The target was an ATP synthase F1 complex delta/epsilon subunit N-terminal domain-containing protein from Tannerella.

Target sequence: MLKIRMISPSGIVYQGECSRIVFPGEVGRFEVLPKHAPIISSLVEGEIECYVASGGEARRIAIRSGFVEVKADRITACVEI

Starting minibinder: SPEETVRFYQRQADGLVSQLERFLPISAELLEDALSVVRAMIREFERRGLDPSRLEAIAQRAEDAIEAAQ

Predicted starting complex, target first:
Amino acid sequence: MLKIRMISPSGIVYQGECSRIVFPGEVGRFEVLPKHAPIISSLVEGEIECYVASGGEARRIAIRSGFVEVKADRITACVEI
Amino acid sequence: SPEETVRFYQRQADGLVSQLERFLPISAELLEDALSVVRAMIREFERRGLDPSRLEAIAQRAEDAIEAAQ
């Protein structure tokens, strides 16, 4: 399970666990699964797709920009909406 | 190319500095989260032999703001 904390200047946008998450990166959308290698990446305008465990439905979060760090199945994303 | 890589990370630094400036006046708790991302980029700059000075400056401003809120 990935542990995500997604924030914006106005508050916590999402905090929880997810099985899969897709980010709109500068060179294209990229998917993060458990055991993903450490990365830090900028995010462009688009949607973050967060797939929570068991439910199967994606939560789609529209962002204008952001940055994300992935490390040891923990994700810290700072976004502007 | 090496020059393209440097330009890419310089753009990332510019964006991250701008973003953290937006977090500075708002909340110490949220600023801690944003600061952790900036620190990760500082480590990436150091790993690549790039100059992290601008990132370090904004990180210091964030640290000062967090201390002032306590």

All structures and binding outcomes here were computed, and none was tested by experiment.

The binder with p.Gln19Arg, p.Leu30Asp and p.Ala34Leu was predicted to bind far more avidly than the starting design. In helix 1, Arg19 lay against target Phe67, where glutamine had hydrogen-bonded to the backbone of target Cys78. In helix 2, Asp30 gave up leucine's contact with target Gly11 and Ile12 but formed a salt bridge with target Arg5, a plausible source of the gain. Binder Leu34, like alanine, only grazed the target. This mutant became the current lead.

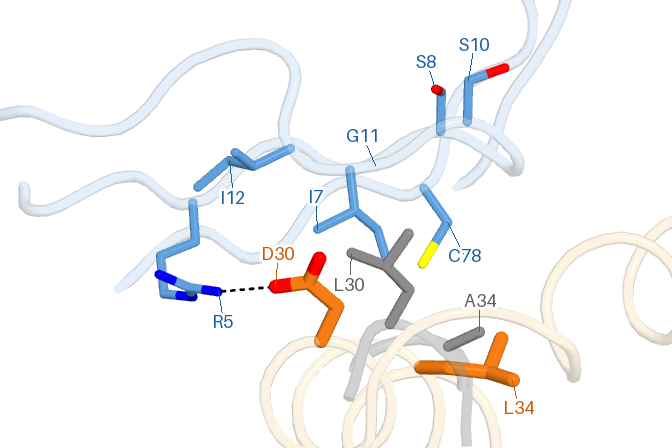
Close-up of p.Leu30Asp and p.Ala34Leu, with old side chains gray, new ones orange and target residues, including Arg5, Ile7 and Ile12, blue. Throughout, dashed lines are the polar contacts of just the one model drawn; some don't hold up in repeat predictions, and the text doesn't count them.

After p.Tyr9Phe, p.Phe23Gly and p.Ser27Ala, predicted affinity was much higher again. Binder Phe9 settled against target Phe67 and Cys78, where tyrosine had made no lasting contact. Loop residue Gly23 lost phenylalanine's broad contact with the target, and binder position 27 stayed uninvolved. The pose shifted, bringing binder Thr5 and Phe8 onto the patch around target Phe67. Removing the bulky loop side chain may have allowed this reseating. All three substitutions were carried forward.

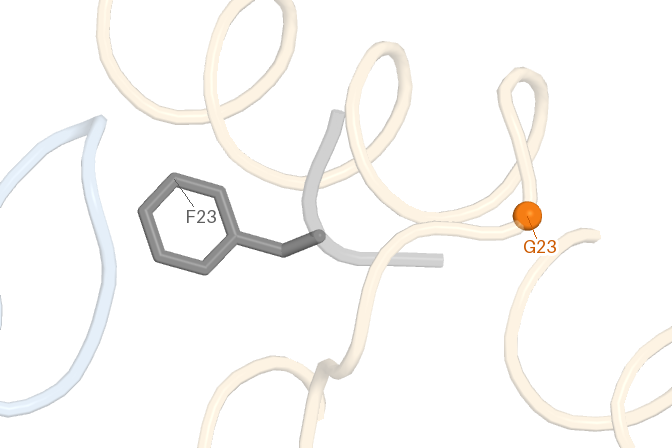
Close-up of p.Phe23Gly, with the old binder laid onto the new pose and no target residue near enough to draw.

In a word, the prediction for p.Gly15Pro, p.Glu29Lys and p.Ala40Val was worse, and by a wide margin. Binder Pro15 reached target Pro9, but proline tends to disrupt a helix. Binder Lys29 replaced a salt bridge to target Arg5 with like-charge repulsion, and binder Val40 kept target Ile40 while losing Glu69. Any of these could have contributed.

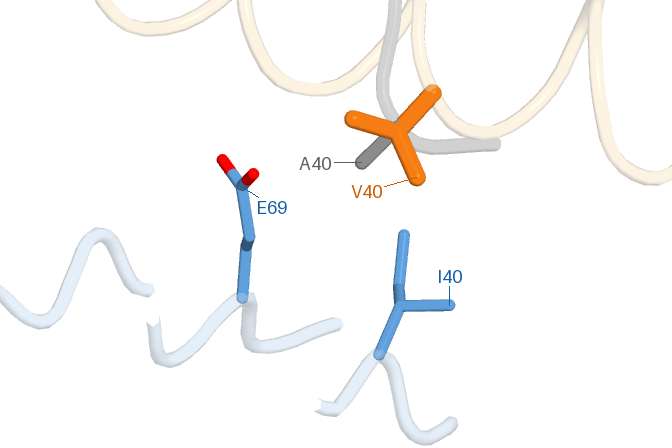
Close-up of p.Ala40Val with target Ile40 and Glu69.

Once p.Arg11Phe, p.Leu16Tyr and p.Glu29Gln were in the sequence, computed affinity was lower. Binder Phe11 rested on target Pro9 instead of pairing with Glu80, and binder Gln29 touched target Arg5 without a salt bridge. Binder Tyr16 spread over target Ile7 to Pro9, trading leucine's backbone hydrogen bond with Pro9 for one to the Ser8 backbone. Binder Gln12 lost some packing, perhaps crowded by the ring a turn away.

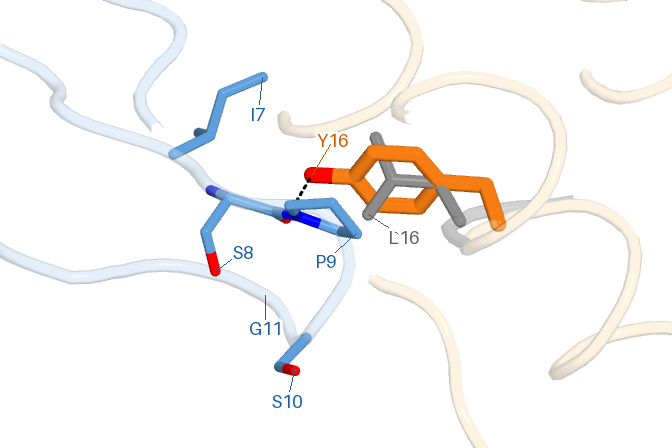
Close-up of p.Leu16Tyr with target Ile7 through Gly11.

Taken as a whole, the p.Phe9Leu, p.Gln12Met and p.Glu29Gln mutant was expected to bind about as tightly as the current lead, which stayed in place. Binder Leu9 fell away from target Phe67 and Cys78, and binder Gln29 again lacked the salt bridge. Binder Met12 lost glutamine's hydrogen bond to the backbone of target Val79 but extended its packing to Ile7, possibly offsetting those losses.

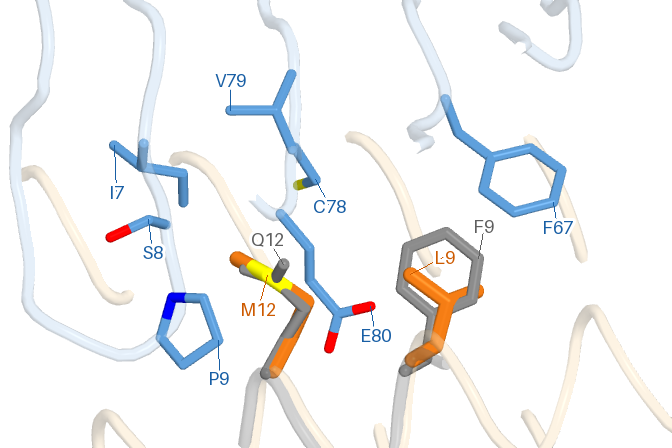
Close-up of p.Gln12Met and p.Phe9Leu with target residues including Ile7, Phe67 and Cys78.

The binder with p.Ile26Gly, p.Leu31Val and p.Arg54Ala was predicted to bind more avidly than the current lead, and replaced it. These positions, in the loop, helix 2 and helix 3 respectively, made no lasting target contact before or after, so the effect was presumably indirect. Binder Leu16 lost its backbone hydrogen bond with target Pro9 but gained Ile7 and Ser8, and binder Arg19 hydrogen-bonded to the backbone of target Ser10.

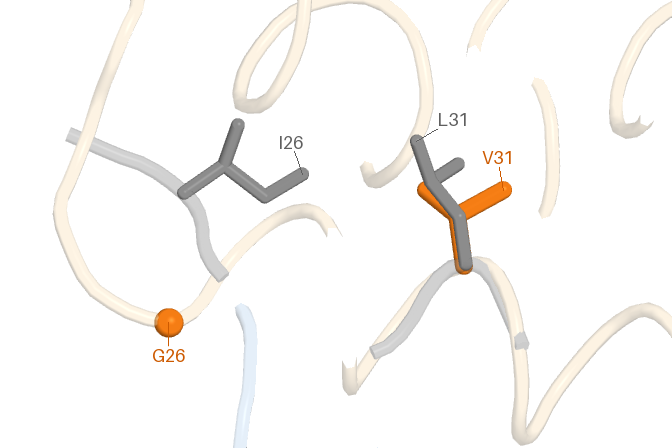
Close-up of p.Ile26Gly and p.Leu31Val, with the old binder laid onto the new pose and no target residue near enough to draw.

After p.Thr5Met, p.Asp33Phe and p.Ser36Asn, modelled affinity was much lower. Binder Met5 met target Phe67 as threonine had. Binder Phe33 still lay against target Arg5, Ile7 and Thr76 but could not form aspartate's salt bridge with Arg5, while binder Asn36 lost serine's hydrogen bond to target Glu69. These polar losses in helix 2 probably mattered, although helix 1 also shed contacts.

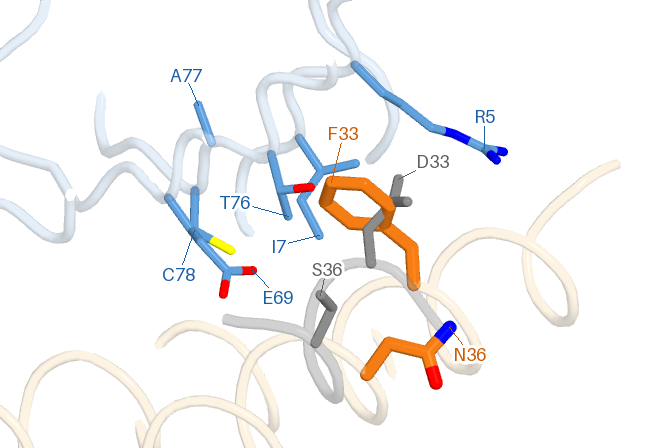
Close-up of p.Asp33Phe and p.Ser36Asn with target residues including Arg5, Glu69 and Thr76.

The computed verdict on p.Gln12Lys, p.Glu29Ala and p.Glu44Arg was far worse. Binder Lys12 kept the hydrogen bond to the backbone of target Val79 but left Cys78, and its charge may have suited this largely nonpolar patch poorly. Binder Ala29 scarcely reached target Arg5. Binder Arg44 added a hydrogen bond to the backbone of target Ile40, which did not rescue the mutant.

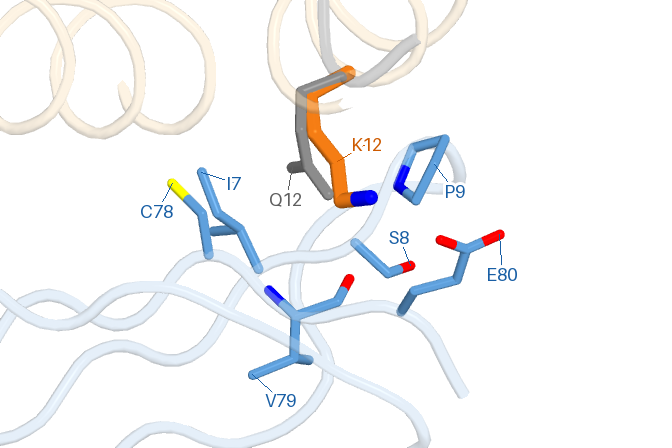
Close-up of p.Gln12Lys with target Ile7 to Pro9 and Cys78 to Glu80.

With p.Phe8Tyr, p.Arg11Leu and p.Arg19Tyr in place, predicted affinity fell sharply. Binder Tyr8 hydrogen-bonded to the backbone of target Ser65, Cys78 and Glu80 but lost phenylalanine's packing on Cys78 and Val79. Burying a hydroxyl costs its bonds to water, so the new bonds need not have been a gain. Binder Leu11 gave up the salt bridge to target Glu80, and binder Tyr19 the hydrogen bond to target Ser10.

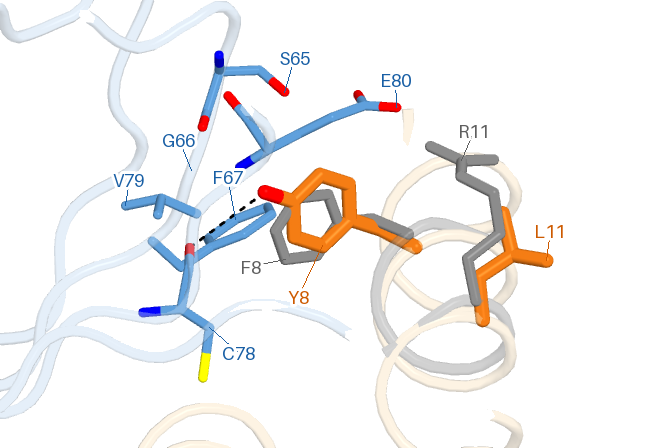
Close-up of p.Phe8Tyr and p.Arg11Leu with target Ser65 to Phe67 and Cys78 to Glu80.

The p.Glu29Leu, p.Arg43Glu and p.Glu44Phe mutant was expected to bind about as tightly as the current lead. Binder Leu29 touched target Arg5 without a salt bridge, and binder Phe44 rested on target Ile40 as glutamate had. Binder Glu43 left the interface, losing attraction to target Glu69 but also repulsion from Lys71, which may have cancelled out. The mutant was not kept.

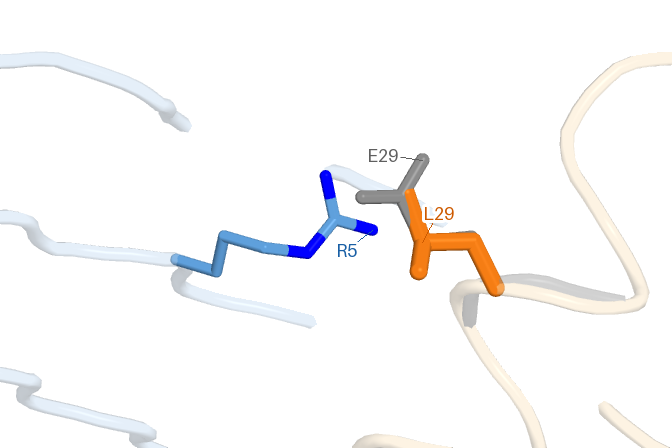
Close-up of p.Glu29Leu with target Arg5.

The binder with p.Phe9Ile, p.Gln12Asn and p.Glu44Val was predicted to bind less avidly than the current lead. Binder Ile9 lost target Phe67 and Cys78, and binder Val44 only brushed target Ile40. Binder Asn12, shorter than glutamine, kept target Pro9 but no longer reached Ser8, Cys78 or Val79. Packing thinned at each site, apparently with little to compensate.

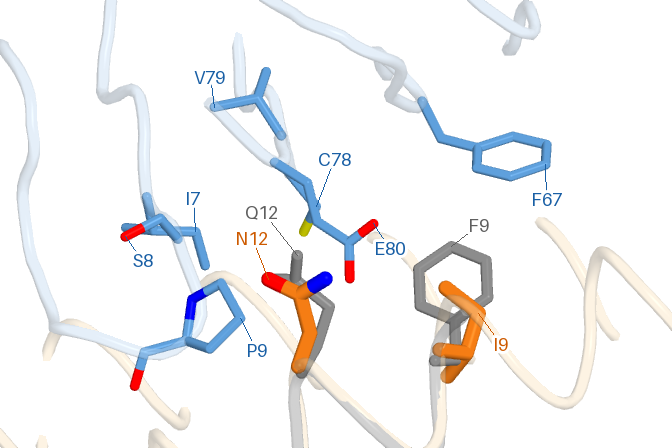
Close-up of p.Gln12Asn and p.Phe9Ile with target residues including Pro9, Phe67 and Val79.

After p.Phe9Leu, p.Leu16Arg and p.Met41Ile, computed affinity was far lower. Binder Ile41 kept methionine's contacts with target Ile40 and Phe67. Binder Leu9 was again disengaged, but that had been tolerated once, so suspicion fell on binder Arg16. It hydrogen-bonded to the backbone of target Ile7 but abandoned Ser8 and Pro9, putting a charge where leucine had supplied nonpolar packing. Binder Arg43 also lost its salt bridge to target Glu69.

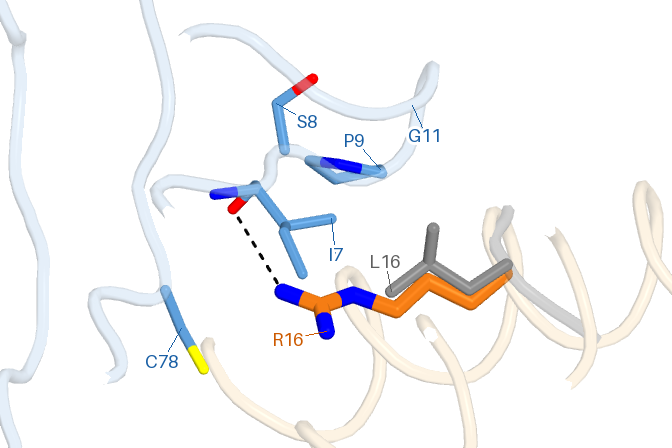
Close-up of p.Leu16Arg with target residues including Ile7, Ser8 and Pro9.

Summed up in a word, the prediction for p.Arg11Asn, p.Glu29Tyr and p.Met41Leu was neutral, and the current lead stood. Binder Asn11 held target Glu80 by a hydrogen bond in place of the salt bridge, and binder Tyr29 only grazed target Arg5. Binder Leu41 covered target Ile40 and Phe67, suggesting that another aliphatic side chain could stand in for methionine.

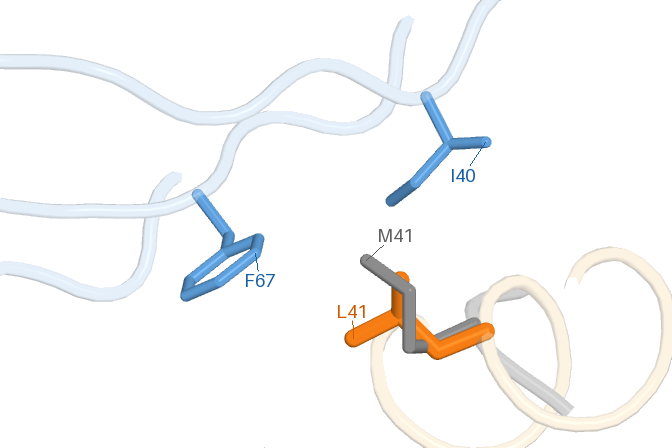
Close-up of p.Met41Leu with target Ile40 and Phe67.

Once p.Phe9Asn, p.Gln12Asn and p.Asp33Glu were introduced, predicted affinity was far lower. No reliable pose emerged, so new contacts could not explain the result. The substitutions removed the ring that had met target Phe67, shortened the side chain that had reached target Val79, and lengthened the acid paired with target Arg5.

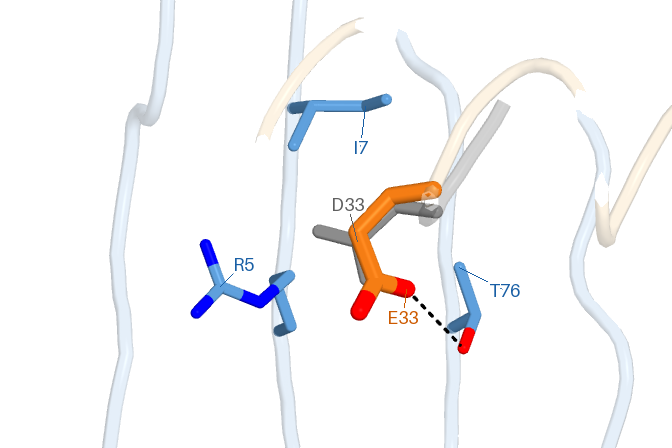
Close-up of p.Asp33Glu with target Arg5, Ile7 and Thr76.

The p.Gln12Thr, p.Leu34Ala and p.Pro52Thr mutant was expected to bind about as tightly as the current lead, and was set aside. Binder Thr12 only skimmed target Pro9 and Cys78, without glutamine's hydrogen bond, a loss whose small cost the contacts did not explain. Binder Ala34 remained as marginal as leucine, suggesting that position had added little to the earlier gain. Position 52, in helix 3, stayed clear of the target.

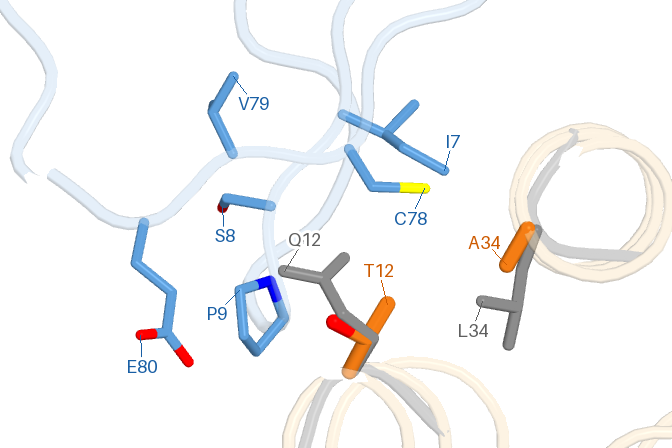
Close-up of p.Gln12Thr and p.Leu34Ala with target residues including Ile7, Pro9 and Cys78.

The binder with p.Phe9Asn, p.Gln12Met and p.Met41Ile was predicted to bind about as avidly as the current lead, which was retained. Binder Asn9 hardly touched target Phe67, while binder Met12 again spanned target Ile7 to Pro9 and Cys78. Binder Ile41 preserved the contacts with target Ile40 and Phe67. Losing binder Phe9 had been tolerated only alongside Met12, hinting that methionine's packing compensated.

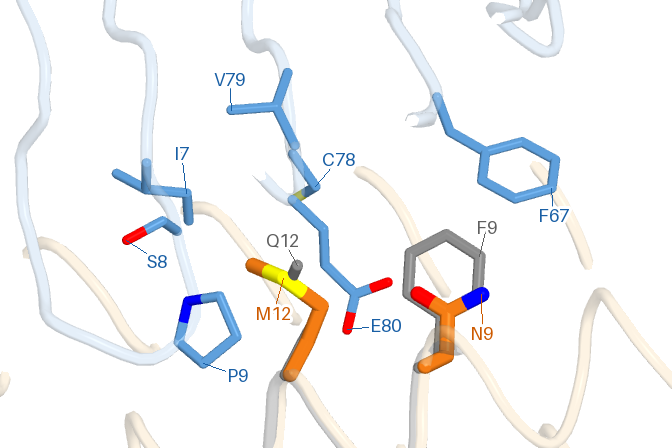
Close-up of p.Gln12Met and p.Phe9Asn with target residues including Ile7, Phe67 and Cys78.

After p.Phe8Arg, p.Arg11Ile and p.Gln12His, modelled affinity was about the same, and the current lead was unchanged. Binder Ile11 moved to target Pro9, while binder Arg8 took over the salt bridge to target Glu80 and, despite losing much of phenylalanine's packing, still lay on Phe67. Binder His12 packed between target Pro9 and Val79 without the hydrogen bond. Target Glu80 seemed able to accept a partner from either helical turn.

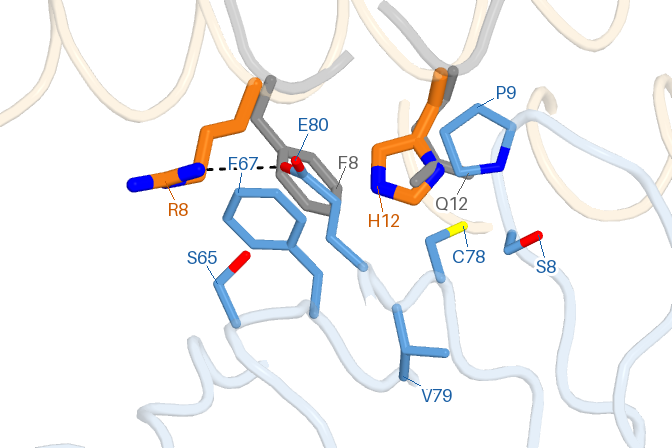
Close-up of p.Gln12His and p.Phe8Arg with target residues including Pro9, Phe67 and Glu80.

The computed verdict on p.Phe8Tyr, p.Arg11Glu and p.Gln12Glu was much worse. The mutant had no dependable pose, so its contacts were unknown. In the current lead, these positions all sat on or beside target Val79 and Glu80. Adding acids there plausibly turned attraction into repulsion, and the tyrosine may have added to the cost.

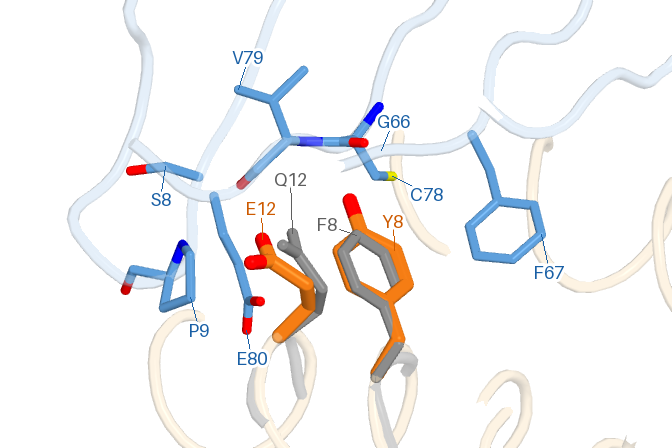
Close-up of p.Phe8Tyr and p.Gln12Glu, with the mutant laid onto the earlier pose and target residues including Val79 and Glu80.

The best design overall carried p.Tyr9Phe, p.Gln19Arg, p.Phe23Gly, p.Ile26Gly, p.Ser27Ala, p.Leu30Asp, p.Leu31Val, p.Ala34Leu and p.Arg54Ala. It had a confidently modelled interface and was predicted to bind far better than the starting design.

Final sequence: SPEETVRFFQRQADGLVSRLERGLPGAAEDVEDLLSVVRAMIREFERRGLDPSALEAIAQRAEDAIEAAQ

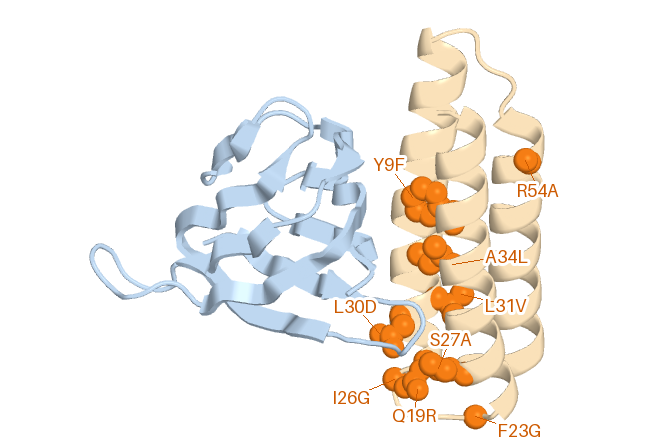
The whole final complex, with the target pale blue, the binder pale orange and side chains that differ from the start as orange spheres.

Because substitutions came in groups, the preferences of single positions remained inferences. On helix 1, the predictions favored Phe8 and Phe9 against target Phe67 and Cys78, Leu16 over target Ile7 to Pro9, and Arg19 by target Ser10. They favored an uncharged residue at binder position 12, with glutamine, methionine, histidine and threonine all tolerated, and a partner for target Glu80, whether Arg11, Asn11 or Arg8.

On helix 2, they favored Asp30 and Asp33 facing target Arg5, Ser36 bonded to target Glu69, and Ala40 and an aliphatic residue at 41 against target Ile40, with Val37 left untested. Binder positions 29, 34, 43 and 44 accepted some changes, and glycines at 23 and 26 accompanied gains away from the interface. The predictions argued against acids near target Glu80 and lysine near target Arg5, and, on the binder, against Tyr8, proline within helix 1, asparagine or a charge at 12, tyrosine or arginine at 16, and replacing Asp33.